# Replacements in a minibinder against a BON domain protein

A phenylalanine stands out on the target helix at this site, with a tyrosine beside it and a strand nearby. The target is a BON domain-containing protein from Planctomycetia, and the binder has 92 residues.

Target sequence: MTTSSINDVQPRAQSALDSSPIYDLHDLHVDRQGKTLLISGSVSSFYHKQLAQEAVRSVCDGIEVINSIRVE

Starting binder: SSEKIERVVERLAEKVREKLGDEEVVEKVREDAREALIDYENGKAPDYKEQYELFKAALKTQNGKYSQIFFILDGKIKVLIGGEEIEVEINQ

The predicted pose of the binder on its target:
């Protein structure tokens, strides 16, 4: 039941972050909001913020990604 | 310097406004560009030359306005946003 969707991009995006070799990305969260994915949480640098965004974008085609990650 | 960073951010934001015309997007560009420039001045930035080629090549058909990608190369800050590549000089 949970894997029957053809375009189930939110779990794939979350998995991309959770499986990243970069530990900063492991506490980030992806929510689906209609036709967009929202990334939230905190990272230690702007570099990590962009890496997280691009990891999510790499597994979703044609879906807008909103990067709301905070840099601390 | 904080004043220099704000001048650069303001110049970049104005160019984004000219191209995209979305004030909410412009404000996000201000915030993100400021963060990128602070990291750059503090020596925490990556090798943006390698990152630029990787991310530019990986830019897909989605040209979202809230998925901005910033690079600082050759004395310029560049943003890939909404299908546009916009840049300004840092040392003006």
């Amino acid at each position: 039941m949970t894997t029957s969707s053809i375009n189930d991009v939110q779990p794939r995006a979350q998995s991309a972050l959770d499986s990243s070799p970069i530990y900063d990305l492991h506490d980030l969260h992806v929510d689906r909001q209609g036709k967009t994915l929202l990334i939230s949480g905190s990272v230690s640098s702007f570099y990590h913020k962009q890496l997280a965004q691009e990891a999510v974008r790499s597994v979703c085609d044609g879906i807008e990604v909103i990067n709301s990650i905070r840099v601390e | 310097s904080s004043e220099k960073i704000e001048r650069v951010v303001e110049r970049l934001a104005e160019k984004v406004r000219e191209k995209l015309g979305d004030e909410e997007v412009v404000e996000k560009v201000r915030e993100d560009a400021r963060e990128a420039l602070i990291d750059y001045e503090n020596g925490k930035a990556p090798d943006y030359k390698e990152q630029y080629e990787l991310f530019k090549a990986a830019l897909k058909t989605q040209n979202g306005k809230y998925s901005q990608i910033f690079f600082i190369l050759d004395g310029k800050i560049k943003v890939l946003i909404g299908g546009e590549e916009i840049e300004v000089e840092i040392n003006q």

All structures and binding effects here are computed, not measured. Each step modifies the current lead, the best design so far.

## Step 1: P46A/L59I/Q62R/S67T

P46A/L59I/Q62R/S67T pushes predicted binding sharply downward. In the starting binder, P46 rests on target Y47, L59 and Q62 graze target R57, and S67 hydrogen-bonds to the target V65 backbone. The variant cannot be placed reliably, so contacts cannot explain the loss.

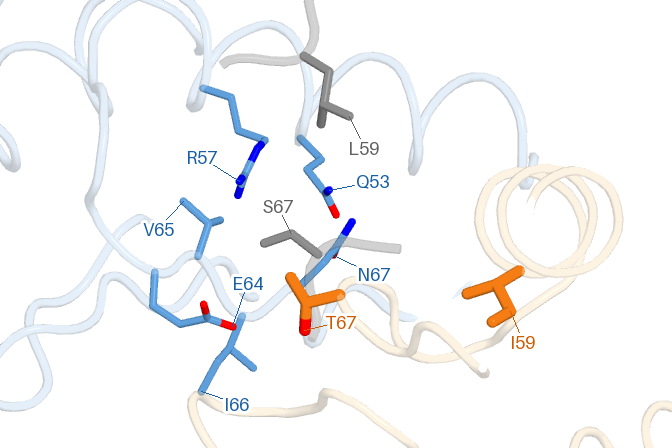
S67T and L59I near target Q53, R57 and V65, with old side chains gray, new ones orange and target residues blue. In every panel, a dashed line is a polar contact in that particular model; the description keeps to bonds found in a majority of the models.

## Step 2: A36F/A57K/S67T/E84L

Variant A36F/A57K/S67T/E84L has higher predicted affinity and becomes the current lead. Binder F36, in helix 2, offers target F46 an aromatic partner in place of a methyl group. Loop residue T67 keeps serine's contacts, adding packing against target Q53 and a backbone hydrogen bond to target E64. Binder K57 only brushes target E54, and L84 makes no lasting contact. F36 and T67 seem the likeliest contributors, though neither is tested alone.

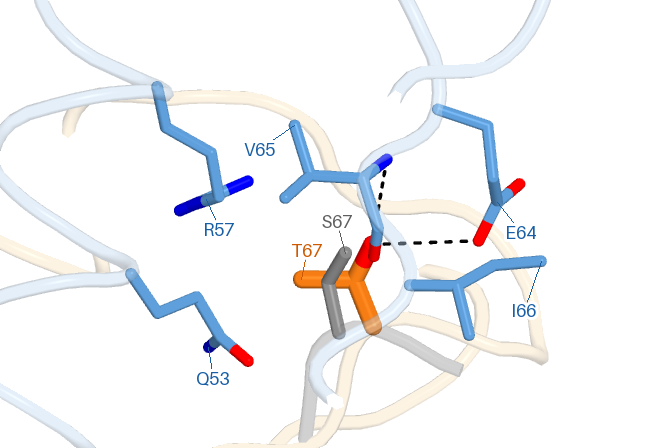
S67T beside target Q53, R57, E64 and V65.

## Step 3: E50N/K57A/A58V/K65N

If we introduce E50N/K57A/A58V/K65N, we expect much looser binding. Binder A58, in helix 3, bonds through its backbone to target R57, while the other three positions touch the target lightly. Branched valine may crowd or weaken the helix, but there is no dependable complex to check.

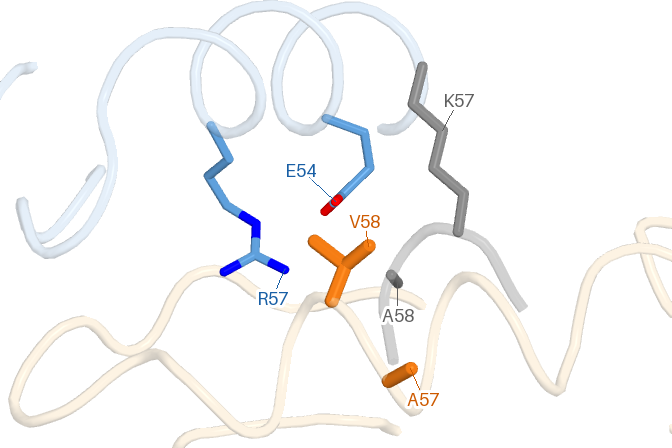
A58V and K57A overlaid on the earlier pose, near target E54 and R57.

## Step 4: K44L/P46Y/Y66W/Q68L

The predicted effect of K44L/P46Y/Y66W/Q68L is strongly unfavorable. Binder loop residue K44 hydrogen-bonds to the backbone of target S44 and E72, which a leucine side chain cannot do. Bulkier rings facing target Y47 and E64 might also fit poorly, though the variant's placement is uncertain.

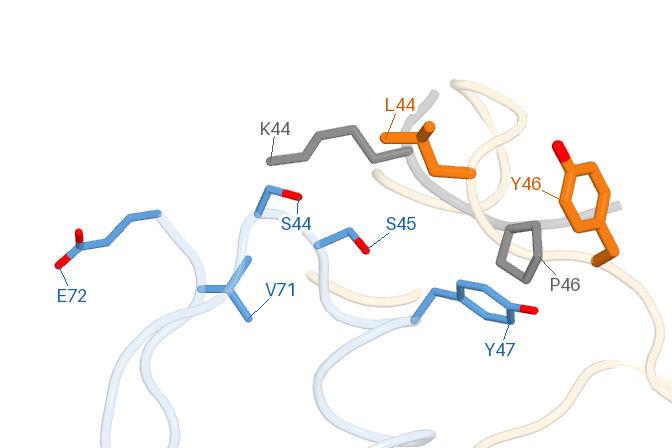
K44L and P46Y near target S44, Y47 and E72.

## Step 5: T67S/I69P

With T67S/I69P, the modelled interaction suffers badly, and no reliable arrangement emerges. Serine removes a methyl group from binder T67, which lies against target Q53 and R57. Proline removes a backbone NH from binder strand 1 and may distort it.

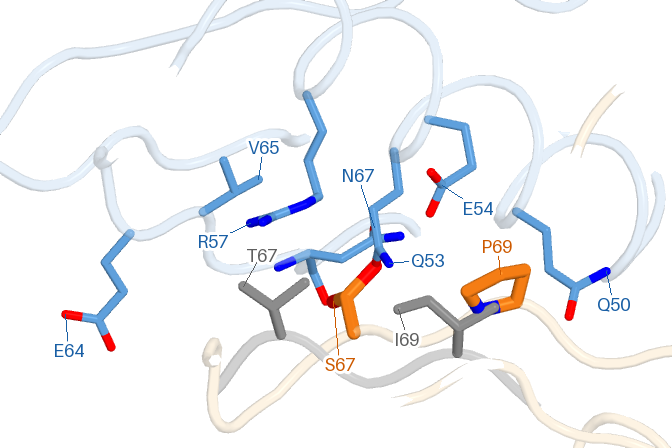
T67S and I69P near target Q53, E54, R57 and E64.

## Step 6: Q68P

Q68P pushes predicted binding downward. This binder loop position keeps its backbone hydrogen bond to target Q53. Elsewhere, despite some new contacts, binder L54 loses its packing against target Y47 and E54, as does binder T61 against target R57. Proline's rigidity may shift the surrounding fit.

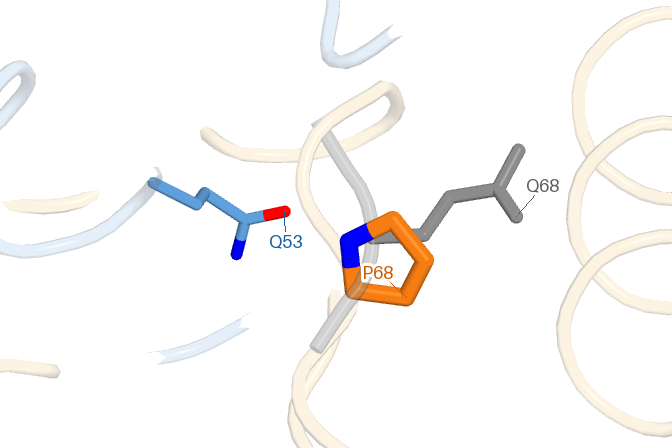
Q68P beside target Q53.

## Step 7: I69Y

Variant I69Y has higher predicted affinity and becomes the current lead. Isoleucine in binder strand 1 only skims the target helix. Tyrosine lies against target Q53 and E54 and hydrogen-bonds to E54. Its long ring and polar tip appear to suit this polar surface, outweighing the contacts that binder T61 and T67 lose with target R57.

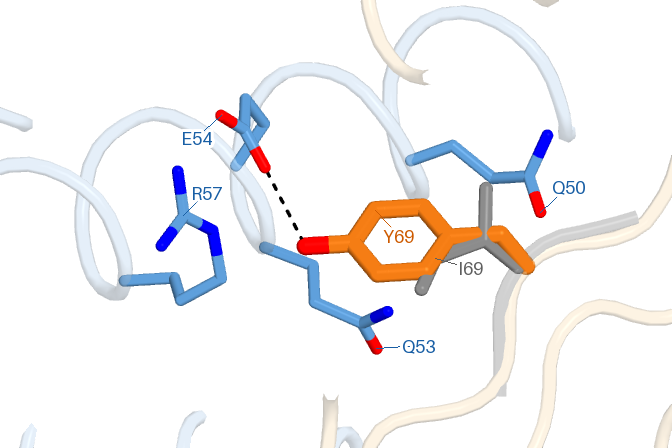
I69Y facing target Q50, Q53, E54 and R57.

## Step 8: K28L/E35M/F55N/K65H

Introducing K28L/E35M/F55N/K65H gives much looser modelled binding. Binder M35 still touches target F46 and V71, but lacks glutamate's salt bridge to target K49 and its bond to the V71 backbone. Binder L28 loses a bond to target N67, and binder Y66 and T67 lose backbone bonds to target E64. New contacts, including binder N55's bond to target E54, evidently do not compensate.

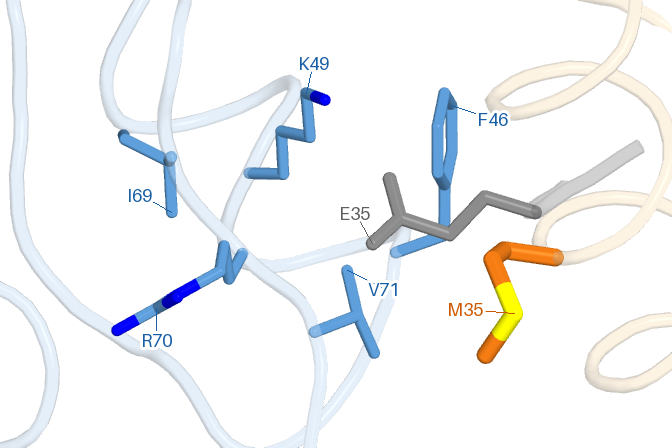
E35M among target F46, K49 and V71.

## Step 9: D32L/P46W/F70A/F71Q

D32L/P46W/F70A/F71Q is strongly unfavorable for predicted binding. It removes binder D32's charge opposite target K49 and binder F70's ring against target F46. Binder F71 has no lasting target contact but might support the fold. Without a trustworthy complex, the cause stays open.

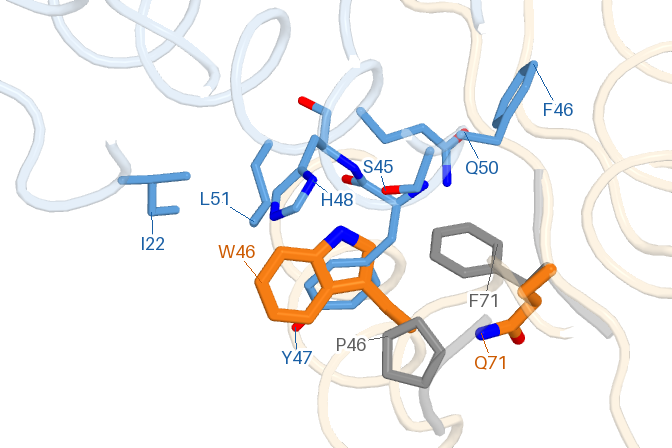
P46W and F71Q overlaid on the earlier pose, near target F46, Y47 and Q50.

## Step 10: E35P/Y48V/A58V/T67L

The computed interaction with the E35P/Y48V/A58V/T67L variant suffers greatly. Binder P35 keeps contact with target F46 but loses target K49 and V71, and may bend helix 2. Binder L67 nestles against target Q53, R57 and V65 without threonine's hydrogen bonds to the target strand. Nonpolar contact again seems a poor substitute for polar bonds.

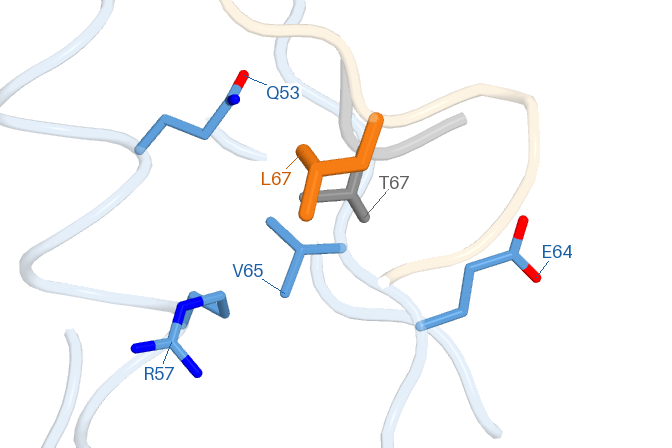
T67L beside target Q53, R57, E64 and V65.

## Step 11: D32Q/Y66F

D32Q/Y66F pushes predicted binding upward, and both replacements are carried forward. Binder Q32 exchanges a salt bridge with target K49 for a hydrogen bond. Binder F66 retains tyrosine's backbone bond to target E64 and its packing against target E64 and I66, so the hydroxyl looks dispensable. These contacts do not clearly explain the gain.

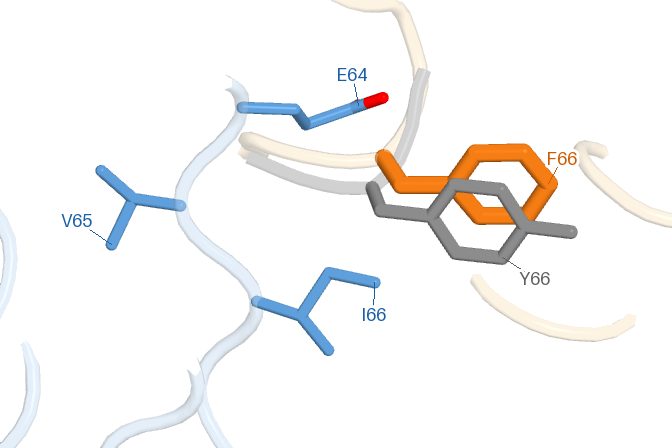
Y66F against target E64, V65 and I66.

## Step 12: Q32R/E35G/F36E/Q51E

Variant Q32R/E35G/F36E/Q51E has far lower predicted affinity and no dependable placement. On the current lead's geometry, target K49 would lose its acidic partner and face an arginine, while target F46 would meet a charge instead of a ring. Either could hurt, as could glycine within a helix.

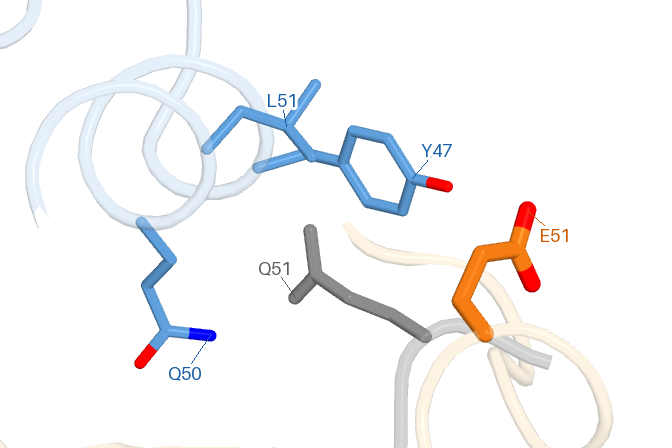
Q51E overlaid on the earlier pose, near target Y47, Q50 and L51.

## Step 13: E35M/Q51F/F55R/T67N

If we introduce E35M/Q51F/F55R/T67N, we expect much looser binding. Methionine again forfeits the salt bridge to target K49. In binder helix 3, F51 loses glutamine's hydrogen bonds to target Y47 and Q50, and R55 gives up phenylalanine's packing across target Q50, L51 and E54. Binder N67 scarcely reaches the target strand. Any of these losses could contribute.

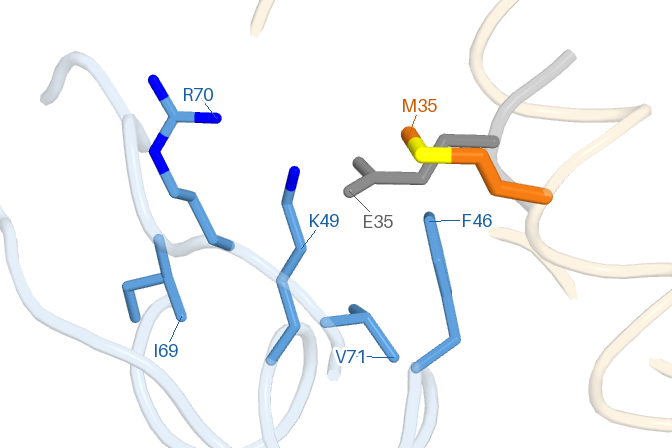
E35M near target F46, K49 and V71.

## Step 14: Y48P/T67S/Q68L/Y69F

The computed effect of Y48P/T67S/Q68L/Y69F is strongly unfavorable, and the binder sits differently. Binder S67 and L68 lose their predecessors' hydrogen bonds, while F69, lacking the hydroxyl that suited target E54, meets target Q50 instead. With the whole arrangement changed, no single replacement can be blamed.

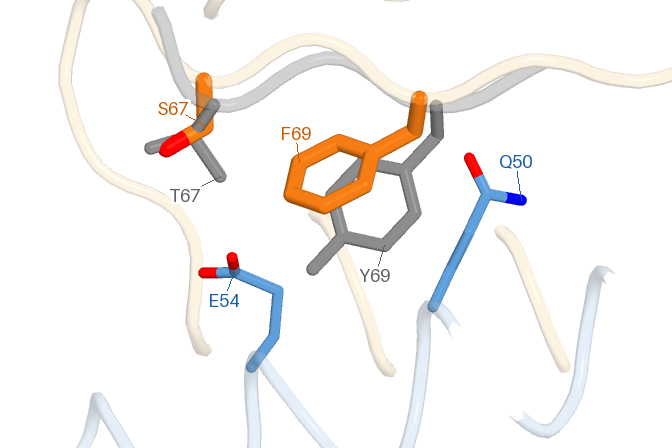
Y69F and T67S near target Q50 and E54, with the old binder overlaid on the new pose.

## Step 15: Q32D/Q51M/N63Q/T67A

With Q32D/Q51M/N63Q/T67A, the predicted interaction suffers. Binder D32 regains its salt bridge to target K49, and position 63 remains peripheral. Binder M51 and A67 still touch target Y47 and Q53, respectively, but shed their hydrogen bonds, a plausible source of the decline.

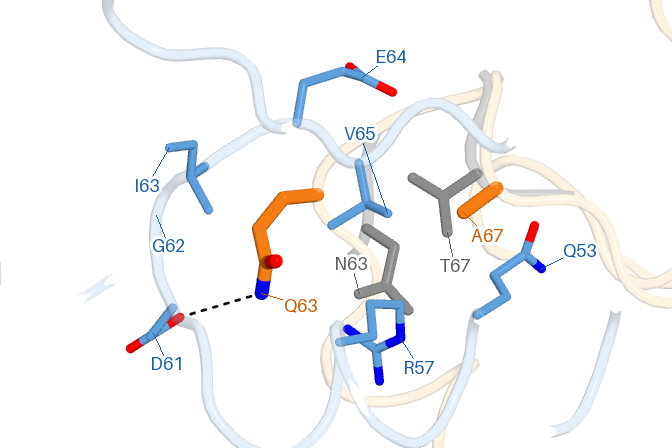
T67A and N63Q near target Q53, R57, E64 and V65.

## Step 16: Q51Y/F66H

Q51Y/F66H pushes modelled binding steeply downward. Binder Y51 touches target Y47 without glutamine's hydrogen bonds. The more polar binder H66 holds target E64 but loses hydrophobic target I66, and neighboring T67 loses its backbone bond to E64. Both patches may contribute.

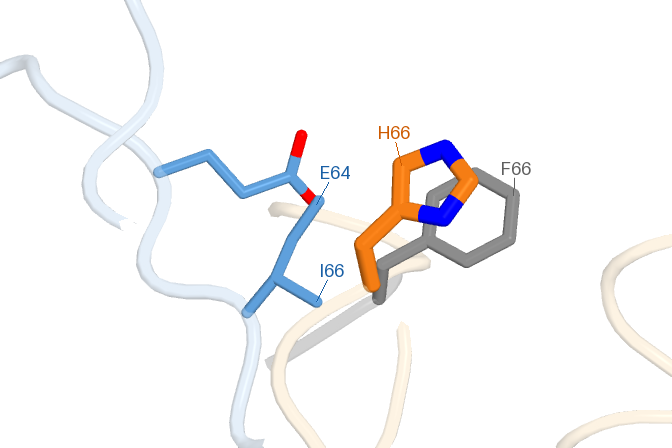
F66H beside target E64 and I66.

## Step 17: P46A/T61A

Variant P46A/T61A has predicted affinity similar to the current lead's and is not carried forward. Binder A46 still rests on target Y47, and A61 gives up only a glancing contact with target R57. Both loop positions appear to tolerate alanine.

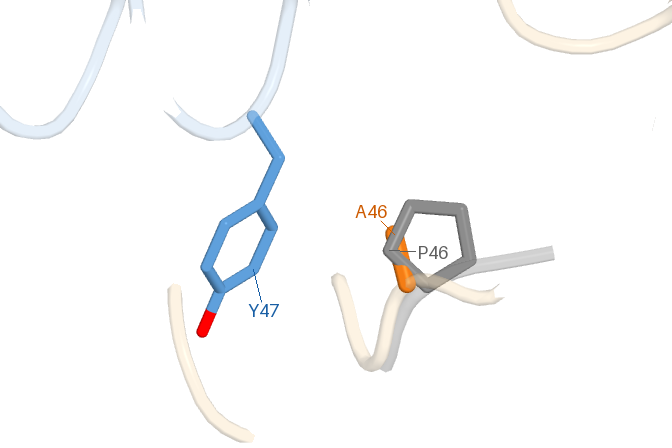
P46A beside target Y47.

## What the target wants

The best design comes from step 11, carries D32Q/A36F/A57K/Y66F/S67T/I69Y/E84L, and is predicted to bind far better than the start, with a confidently modelled interface.

Final binder: SSEKIERVVERLAEKVREKLGDEEVVEKVREQAREFLIDYENGKAPDYKEQYELFKKALKTQNGKFTQYFFILDGKIKVLIGGLEIEVEINQ

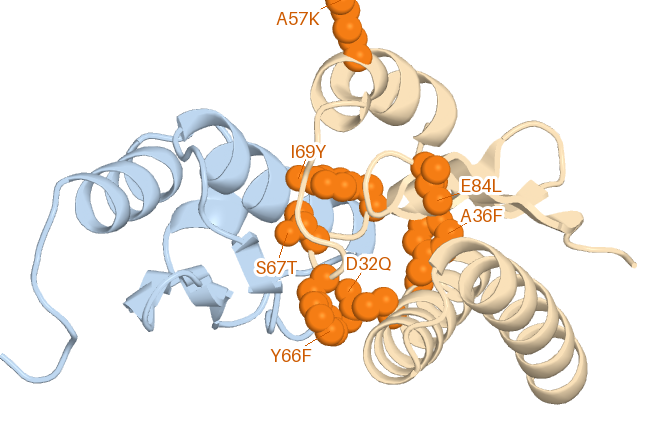
The final complex, with the target pale blue, the binder pale orange and side chains that differ from the start as orange spheres.

Around target F46, the predictions favor aromatic rings at binder positions 36 and 70. Nearby, target K49 is best served by glutamate at binder position 35, accompanied by neutral Q32. Along the target helix, the favored binder residues are Q51 for hydrogen bonding, F55 for packing and Y69 for both. I69Y is the only gain isolated to one replacement. Against the target strand, binder residues 65 to 67 supply backbone hydrogen bonds, with a hydrophobic ring favored at 66 and threonine at 67.

The predictions disfavor proline at binder position 68. Less certainly, because these replacements come in groups, they also disfavor proline at 35 or 69, trading the hydrogen bonds of 35, 51 or 67 for packing alone, and placing charges at 36 or 55.